# Mutations in a minibinder against a flavin reductase like domain

The target is a flavin reductase like domain-containing protein.

Target sequence: MHFTKARIAALEKHTRTHFINSLSGFKSANLIGTQDSQGNTNLSIVSSVIHLGAHPPLIGMIMRPHSVPRHTFENILATGVYTINHVNSAIYQQAHQTSARYDKNESEFAATGLTPEYLNEFSAPFVQQSRLKYAVKYIEHQHLAVNGTELVIGEIMDVYLDEAALQSDGFLDLQAIDTVAISGLDSYHSTNKLMRLPYAKK

Starting binder sequence: GLPKNAEEFEEFLEKYEEKYPDNKEIQALAKVFLRSPKKYGDDKEVPSYVERFEYLAELALKRAASGESSSSDQ

This is the structural model for those sequences.
Amino acid sequence: MHFTKARIAALEKHTRTHFINSLSGFKSANLIGTQDSQGNTNLSIVSSVIHLGAHPPLIGMIMRPHSVPRHTFENILATGVYTINHVNSAIYQQAHQTSARYDKNESEFAATGLTPEYLNEFSAPFVQQSRLKYAVKYIEHQHLAVNGTELVIGEIMDVYLDEAALQSDGFLDLQAIDTVAISGLDSYHSTNKLMRLPYAKK
Amino acid sequence: GLPKNAEEFEEFLEKYEEKYPDNKEIQALAKVFLRSPKKYGDDKEVPSYVERFEYLAELALKRAASGESSSSDQ
Repeated sequence: MHFTKARIAALEKHTRTHFINSLSGFKSANLIGTQDSQGNTNLSIVSSVIHLGAHPPLIGMIMRPHSVPRHTFENILATGVYTINHVNSAIYQQAHQTSARYDKNESEFAATGLTPEYLNEFSAPFVQQSRLKYAVKYIEHQHLAVNGTELVIGEIMDVYLDEAALQSDGFLDLQAIDTVAISGLDSYHSTNKLMRLPYAKK
Repeated sequence: GLPKNAEEFEEFLEKYEEKYPDNKEIQALAKVFLRSPKKYGDDKEVPSYVERFEYLAELALKRAASGESSSSDQ
């Protein structure tokens, strides 16, 4: 089949949304843990976490336009800290439920049954049930004028992981800890590793 | 102009508190930001704190205008 730009624009809104969101492929599934200055916790699933650099260790993610209330982004700006928590096969349904609209005073942790966990005096909550999670310090955000989204950039501080994931060369085997991937807005997938390949050379 | 150091940032926040004395969200934001830069920041970080605060303050003002304008929190 072939979809031109004109054909895509002519799709019904719901159909176009699913079509376009599927095109980016299999994406990471991460829960972003934050709290406000009063200690009210927030938890939000995102599928836009991207690697930016290894040294310094930098991670990015896209936050949606602020015309829709965004408790996560507001908490990050107010506190300067957040957590990123891998979603695994045991918790993907609860993680998905965090995408529902909750009141500012309602915690997604309580609403989904996921447990906030505070580690090493870091002031943002981790997800206890997550087997790979890390503390992030806010560095900056960049406004993307083309669609009004925000690219949030953070520095990775502390990492907590299930030992089963760690290989002798430092590689983290996400399949060993059942980390899932997302396709589109709502399709969750386990993974089967094909192979780790040697460094590409001519 | 915009604040260049921690002292100017404090004055910037105090002006927001004075301009919006009845906006509880802005009052709370200003208090949080007043504590943060003094403890751990240097002057190079002040532009980041200004940007973060202005973003949040604008949202607080939009909420006051579109929701319960001039309404008090309980």

All structures and effects on binding are computed rather than measured, and reflect how a predictive model judges the interface.

## Trial 1: Phe33Ile

Binding after Phe33Ile is predicted to be about the same, and the starting design remains the running best. Phe33, in binder helix 2, rests against target Ala78, whereas the shorter isoleucine makes no lasting contact. The binder shifts, its Glu51 leaving target His141 and its Leu29 reaching Ala78, which may compensate for the lost ring.

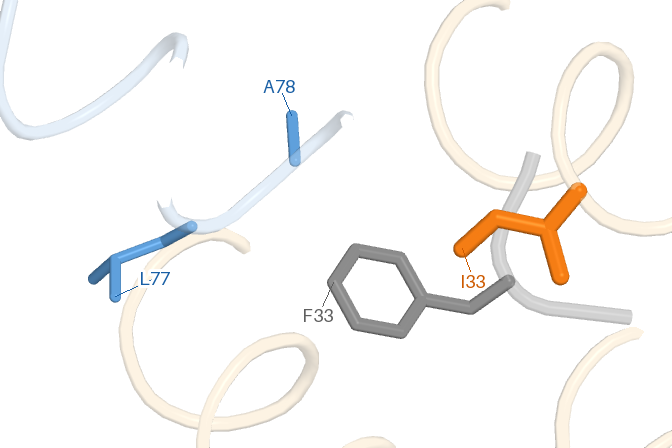
Phe33Ile beside target Leu77 and Ala78, with the old side chain gray, the new one orange and target residues blue. Only one of the repeated predictions is pictured each time, with dashes for its possible hydrogen bonds; the text follows the consensus of the predictions, so the two can differ.

## Trial 2: Leu56Gly

The Leu56Gly variant is assessed here, and its predicted binding is weaker than that of the running best. Leu56, in binder helix 3, lies against target Glu74, Leu77 and Ala78; with glycine, the binder cannot be placed reliably. Glycine removes the nonpolar side chain and tends to destabilize helices, and either effect could contribute. Leucine stays.

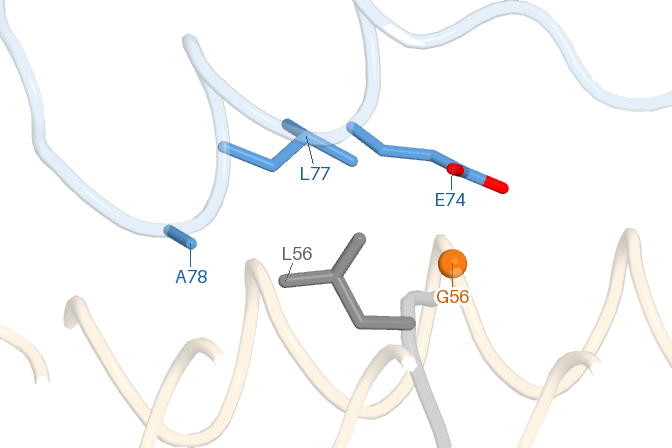
Leu56Gly with target Glu74, Leu77 and Ala78.

## Trial 3: Arg52Phe

For Arg52Phe, computed affinity is lower than that of the running best. Arg52, in binder helix 3, hydrogen bonds to the backbone of target Leu77 and lies along Leu77 and Tyr138. Phenylalanine offers a nonpolar surface but no side-chain hydrogen bond donor, which may be why the variant has no well-defined binding mode. Arginine is retained.

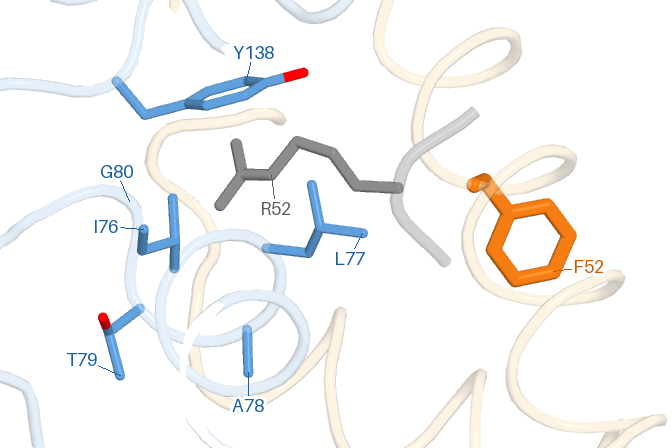
Arg52Phe overlaid on the earlier pose, with target Leu77, Gly80 and Tyr138.

## Trial 4: Val32Ser, Arg52Met, Tyr55Gln

If the binder takes on Val32Ser, Arg52Met and Tyr55Gln, its engagement with the target is expected to be impaired. Binder Val32 originally touches target Ser37, Tyr55 covers target Phe73 and Leu77, and Arg52 bonds to the target backbone. The mutations reduce nonpolar surface at positions 32 and 55 and remove the donor at 52. The resulting pose is uncertain, no single mutation can be blamed, and none is kept.

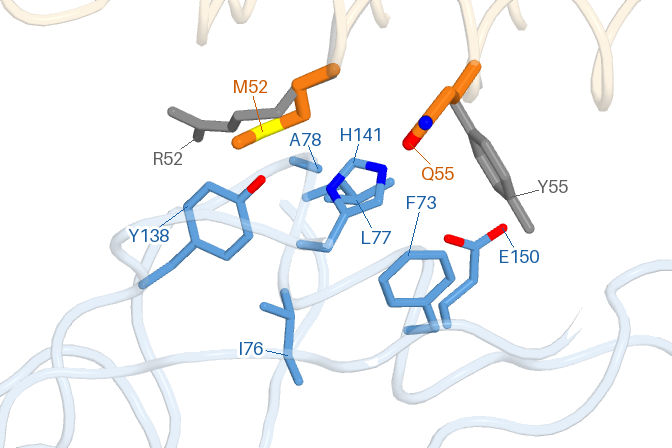
Arg52Met and Tyr55Gln overlaid on the earlier pose, with target Phe73, Leu77 and Tyr138.

## Trial 5: Phe33Met

The Phe33Met variant is predicted to bind far more tightly than the running best, and replaces it. Methionine, long and flexible, keeps the contact with target Ala78 that isoleucine loses. As the pose shifts, binder Ala28, Leu29 and Val32 gain contacts with target Ser37, Ala78 and Thr79, respectively. Binder Glu25 moves away from the like charge of target Glu74, and binder Glu51 leaves target His141.

The Leu29 and Glu51 changes also accompany Phe33Ile, so the benefit more plausibly comes from the broader fit of helix 2.

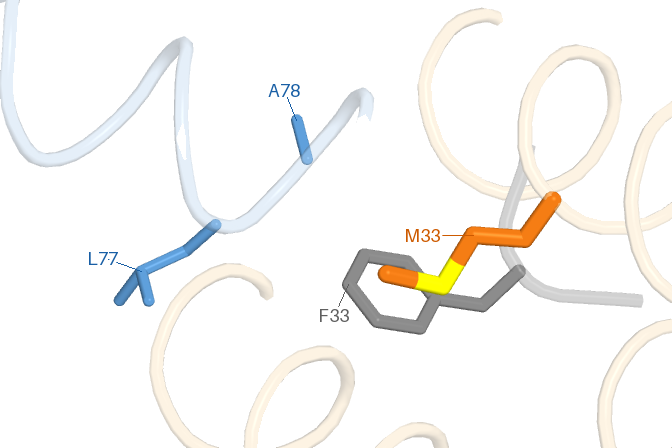
Phe33Met with target Leu77 and Ala78.

## Trial 6: Leu2Met

If the binder carries Leu2Met, it is expected to bind about as strongly. Position 2 lies in the binder's N-terminal loop, where neither nonpolar side chain contacts the target consistently. The pose moves without evident benefit, and the mutation is not kept.

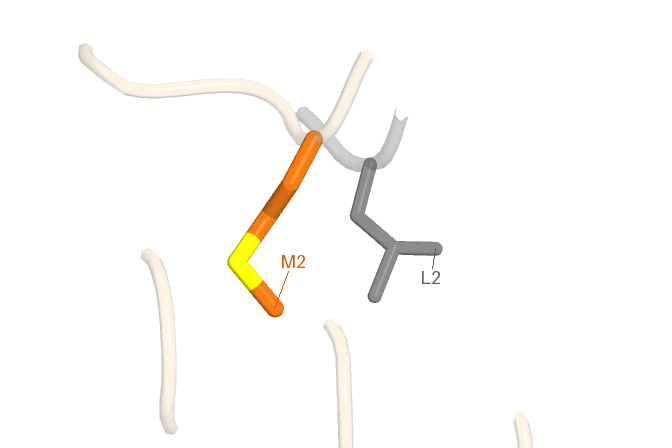
Leu2Met, with no target residue close enough to draw.

## Trial 7: Leu56Glu

Binding after Leu56Glu is predicted to be much weaker. The leucine's packing against target Glu74, Leu77 and Ala78 gives way to a poorly defined complex. A carboxylate here would face both a nonpolar patch and the negative charge of Glu74, a likely mismatch on both counts. Leucine stays.

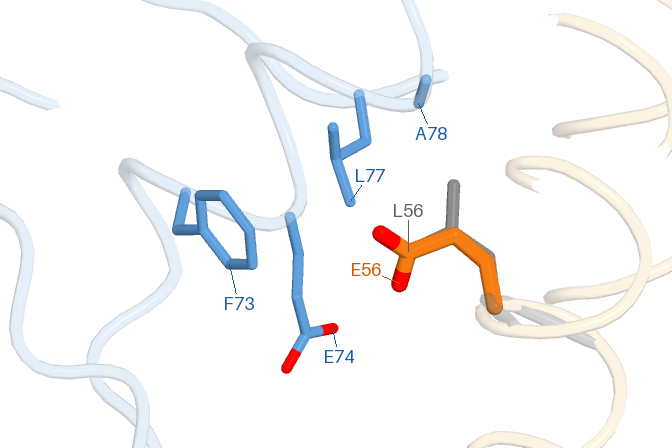
Leu56Glu overlaid on the earlier pose, with target Glu74, Leu77 and Ala78.

## Trial 8: Ala28Leu, Glu45Lys, Gln74Met

The variant assessed here carries Ala28Leu, Glu45Lys and Gln74Met, and its modelled binding is far weaker than that of the running best. Beforehand, binder Ala28 fits against target Ser37 and Gln38, binder Glu45 forms a salt bridge with target Lys137, and the binder's terminal Gln74 hydrogen bonds to the backbone of target Ser99. Afterward, no reliable pose emerges. Crowding at 28, charge repulsion at 45 and a lost polar group at 74 are all possible causes, and the set is dropped.

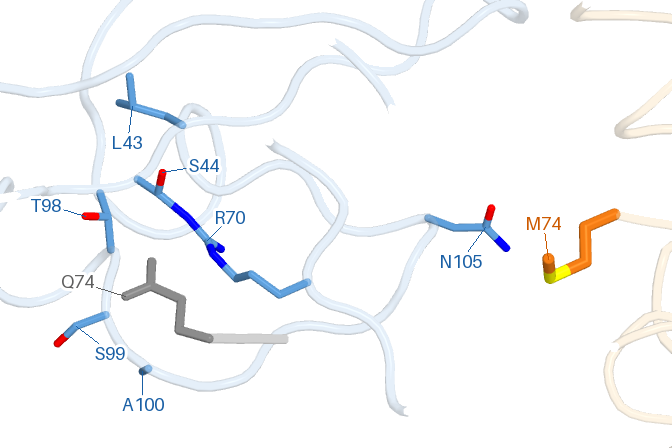
Gln74Met overlaid on the earlier pose, with target Thr98, Ser99 and Ala100.

## Trial 9: Val32Leu, Tyr55Ser, Gln74Leu

With Val32Leu, Tyr55Ser and Gln74Leu, computed affinity is far lower than that of the running best. Binder Val32 had touched target Ser37 and Thr79, Tyr55 target Phe73 and Leu77, and Gln74 target Ser99. Serine cannot supply an aromatic ring's surface, while leucine adds bulk at 32 and removes an amide at 74. The variant's placement is uncertain, these effects cannot be separated, and none of the mutations is retained.

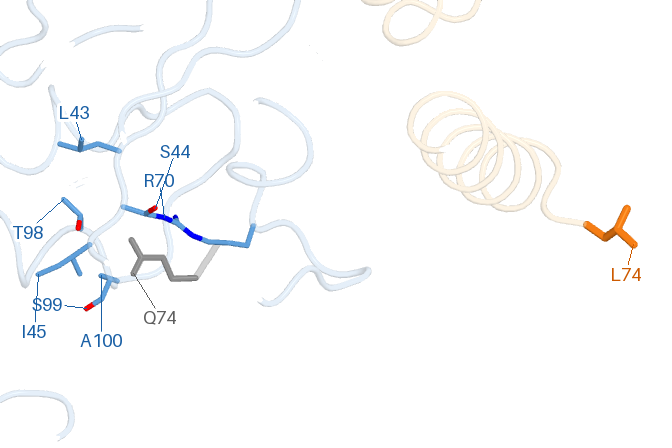
Gln74Leu overlaid on the earlier pose, with target Arg70, Thr98 and Ser99.

## Trial 10: Lys24Phe, Glu45Asn, Asp73Asn

If the binder takes on Lys24Phe, Glu45Asn and Asp73Asn, its engagement is predicted to be severely impaired. In the running best, Lys24 in helix 2 has no stable target partner, Glu45 pairs with target Lys137, and Asp73 in the tail touches target Pro69. The variant lacks a dependable pose and is discarded. Neutral asparagine cannot preserve the salt bridge, a plausible cause that is not tested alone.

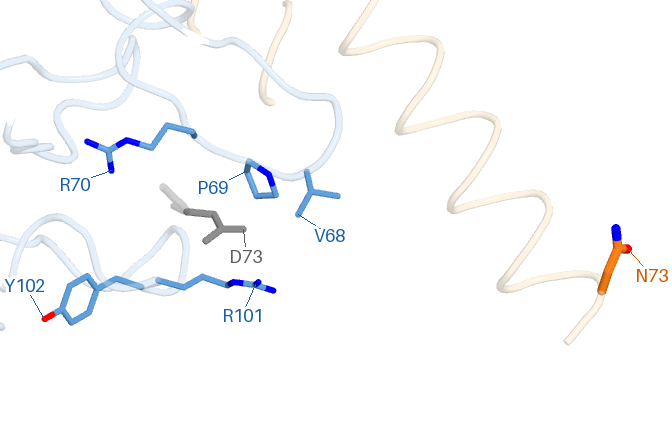
Asp73Asn overlaid on the earlier pose, with target Pro69, Arg70 and Arg101.

## Trial 11: Met33His, Tyr40Phe, Arg52Pro

The variant with Met33His, Tyr40Phe and Arg52Pro is expected to bind far less tightly than the running best. Before mutation, binder Met33 meets target Ala78, Tyr40 only grazes target Lys137, and Arg52 holds target Leu77 and Tyr138. Proline would forfeit the arginine's hydrogen bond and could distort helix 3, although the more polar histidine or the missing tyrosine hydroxyl may also matter. No clear binding mode results, and the set is dropped.

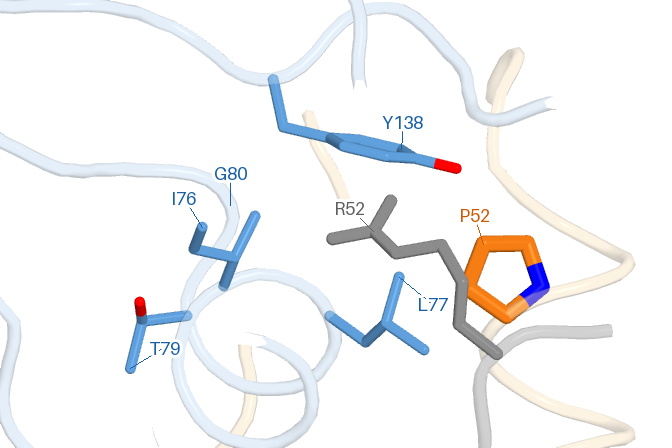
Arg52Pro overlaid on the earlier pose, with target Leu77, Gly80 and Tyr138.

## Trial 12: Tyr16Trp

If the binder carries Tyr16Trp, it is predicted to bind about as strongly. Neither aromatic side chain at this position in binder helix 1 stays in contact with the target. Despite a shift in pose, the running best is unchanged.

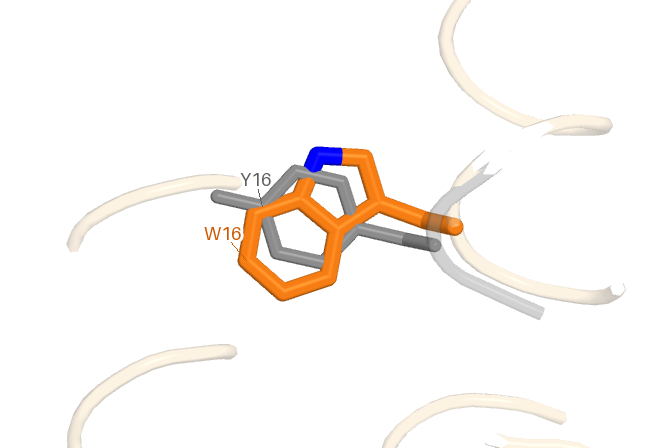
Tyr16Trp, with no target residue near enough to show.

## Trial 13: Arg35Lys

Modelled binding after Arg35Lys is essentially the same. The exchange preserves a positive charge in binder helix 2, and neither residue has a persistent target contact. The pose again shifts, and arginine is retained.

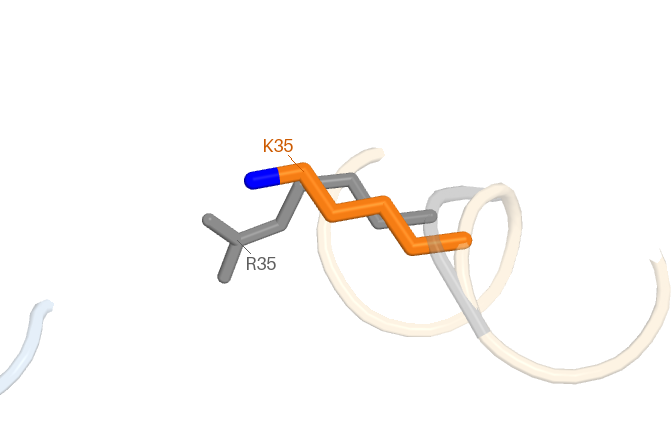
Arg35Lys, with no target residue within drawing range.

## Trial 14: Tyr16Trp, Glu17Gln, Pro37Leu

The variant assessed here combines Tyr16Trp, Glu17Gln and Pro37Leu, and its predicted binding is far stronger than that of the running best. All three are carried forward. Positions 16 and 17 in binder helix 1 and 37 in helix 2 make no consistent target contact before or after, but the pose changes.

Binder Ser36 now rests on target Thr79 and hydrogen bonds to its backbone, and binder Tyr40 lies against target Val81, Phe122 and Ser123. Conversely, binder Ala28 loosens from target Ser37, Tyr55 leaves target Phe73, and Glu25 again approaches target Glu74.

The benefit therefore appears indirect. Replacing proline may let helix 2 settle differently, but that mutation is not isolated, and Tyr16Trp alone makes little difference.

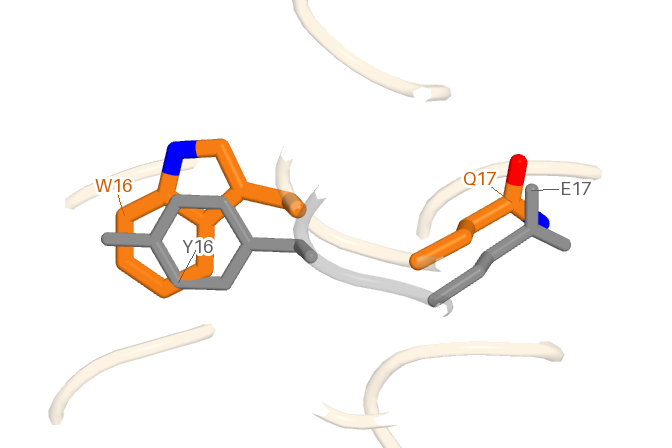
Tyr16Trp and Glu17Gln, with no target residue close enough to draw.

## Trial 15: Leu56Arg

For Leu56Arg, computed affinity is far lower than that of the running best. Arginine touches target Glu74, forms a salt bridge with it and hydrogen bonds to its backbone, but gives up the leucine's contacts with target Leu77 and Ala78. Binder Val32 also loses target Thr79. Together with the glycine and glutamate results, this suggests that nonpolar coverage matters more here than charge pairing. Leucine stays.

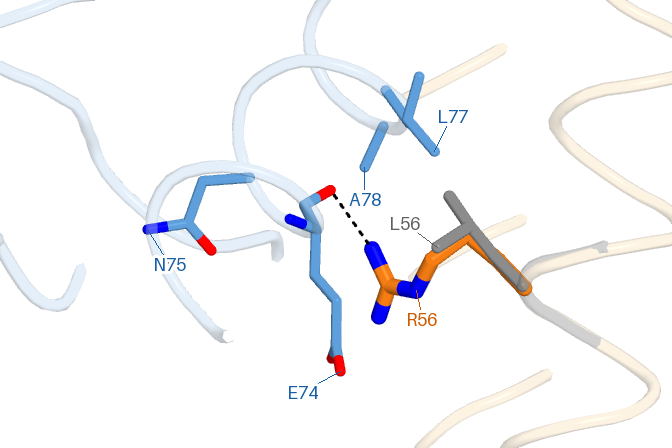
Leu56Arg with target Glu74, Leu77 and Ala78.

## Trial 16: Ala28Arg, Ser36Asn, Tyr40His

If the binder takes on Ala28Arg, Ser36Asn and Tyr40His, its engagement is expected to be greatly impaired. All lie in binder helix 2. Where Ala28 only brushes target Ser37 and Gln38, arginine presses against Gln38 but nears the like charge of target Lys104. Asn36 bonds to the backbone of target Ala78 and Thr79, without the serine's packing on Thr79.

His40 keeps a main-chain hydrogen bond to target Lys137 but loses the tyrosine's packing on target Val81, Phe122 and Ser123 and its hydrogen bonds to Ser123. Elsewhere, binder Tyr55 regains target Phe73, while binder Val32 and Lys39 lose target Thr79 and Glu121, respectively. The losses at 40 and repulsion at 28 may both contribute, and the set is dropped.

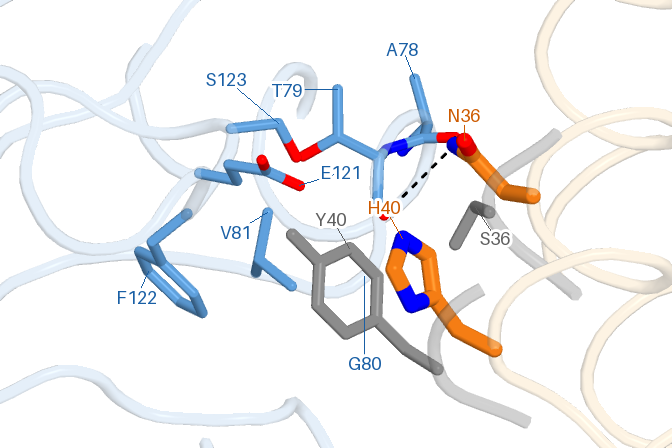
Tyr40His and Ser36Asn with target Thr79, Val81, Phe122 and Ser123.

## Trial 17: Val32Phe, Tyr40His, Leu59Lys

The variant with Val32Phe, Tyr40His and Leu59Lys is predicted to bind far less tightly than the running best. Binder Phe32 retains the valine's contacts with target Ser37 and Thr79, but His40 holds none of the tyrosine's. Lys59, in binder helix 3, only skims target Glu74 despite its opposite charge, whereas leucine packs against it.

In the shifted pose, binder Leu29 and Met33 leave target Ala78. Binder Tyr55 regains target Phe73 and binder Glu25 withdraws from target Glu74, apparently without compensating. Tyr40His thus accompanies two large losses, though never alone. None of these mutations is kept.

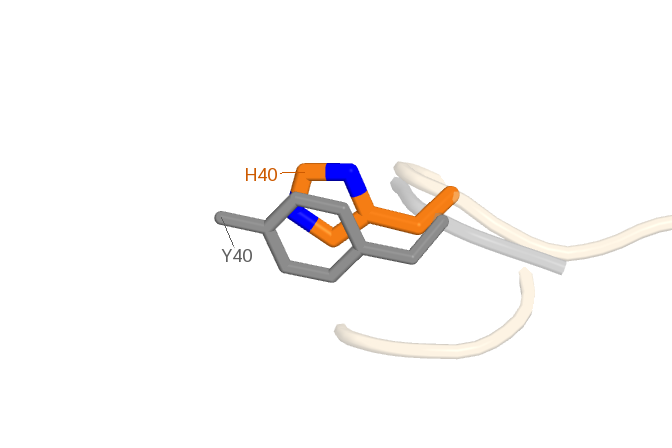
Tyr40His, with the old binder overlaid on the new pose and no target residue in range.

## Trial 18: Ser72Thr

If the binder carries Ser72Thr, it is expected to bind about as strongly. Neither hydroxyl-bearing residue in the binder's C-terminal loop contacts the target steadily. Binder Ala28 regains its packing against target Ser37 without clear benefit, and serine stays.

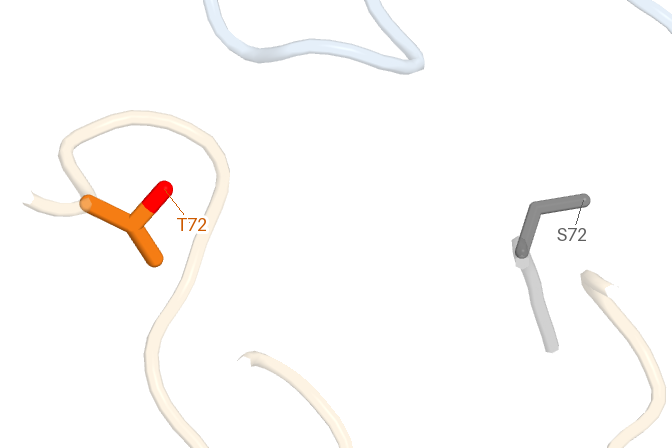
Ser72Thr, with the old binder overlaid on the new pose and no target residue in range.

## Final design and what the predictions favor

The best design overall comes from trial 14 and carries Tyr16Trp, Glu17Gln, Phe33Met and Pro37Leu. Its interface is confidently modelled, and its predicted binding is far stronger than that of the starting design.

Final binder sequence: GLPKNAEEFEEFLEKWQEKYPDNKEIQALAKVMLRSLKKYGDDKEVPSYVERFEYLAELALKRAASGESSSSDQ

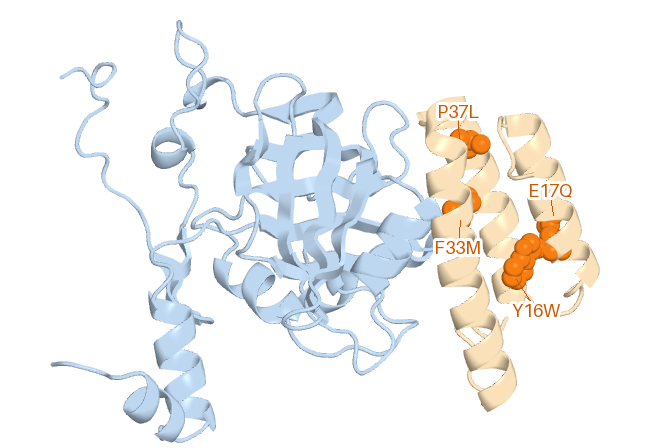
The final complex, with the target pale blue, the binder pale orange and side chains that differ from the start as orange spheres.

The predictions favor nonpolar coverage of target Leu77 and Ala78, surrounded by polar contacts. Single mutations give the clearest evidence: leucine at binder position 56, an arginine at 52 that both packs and bonds to the target backbone, and flexible methionine at 33 in preference to phenylalanine or isoleucine.

Combined mutations support, less directly, binder Tyr40 against target Val81, Phe122 and Ser123, aromatic Tyr55 on target Leu77, and acidic Glu45 opposite target Lys137. The same applies to compact Val32 and Ser36 beside target Thr79, and nonpolar Leu59 against target Glu74. Binder Leu29, Lys39 and Arg63 also make modelled contacts, the last a salt bridge with target Glu74, but are untested.

The predictions disfavor glycine or charged residues at binder position 56, even with a new salt bridge, and phenylalanine at 52. More tentatively, they disfavor proline at 52, histidine at 40, bulky residues at 28, and loss of the acid at 45 or the ring at 55. Conservative single changes away from the interface make little difference, although a combination of noncontacting mutations can improve predicted binding greatly, perhaps by changing how the binder's helices sit on the target.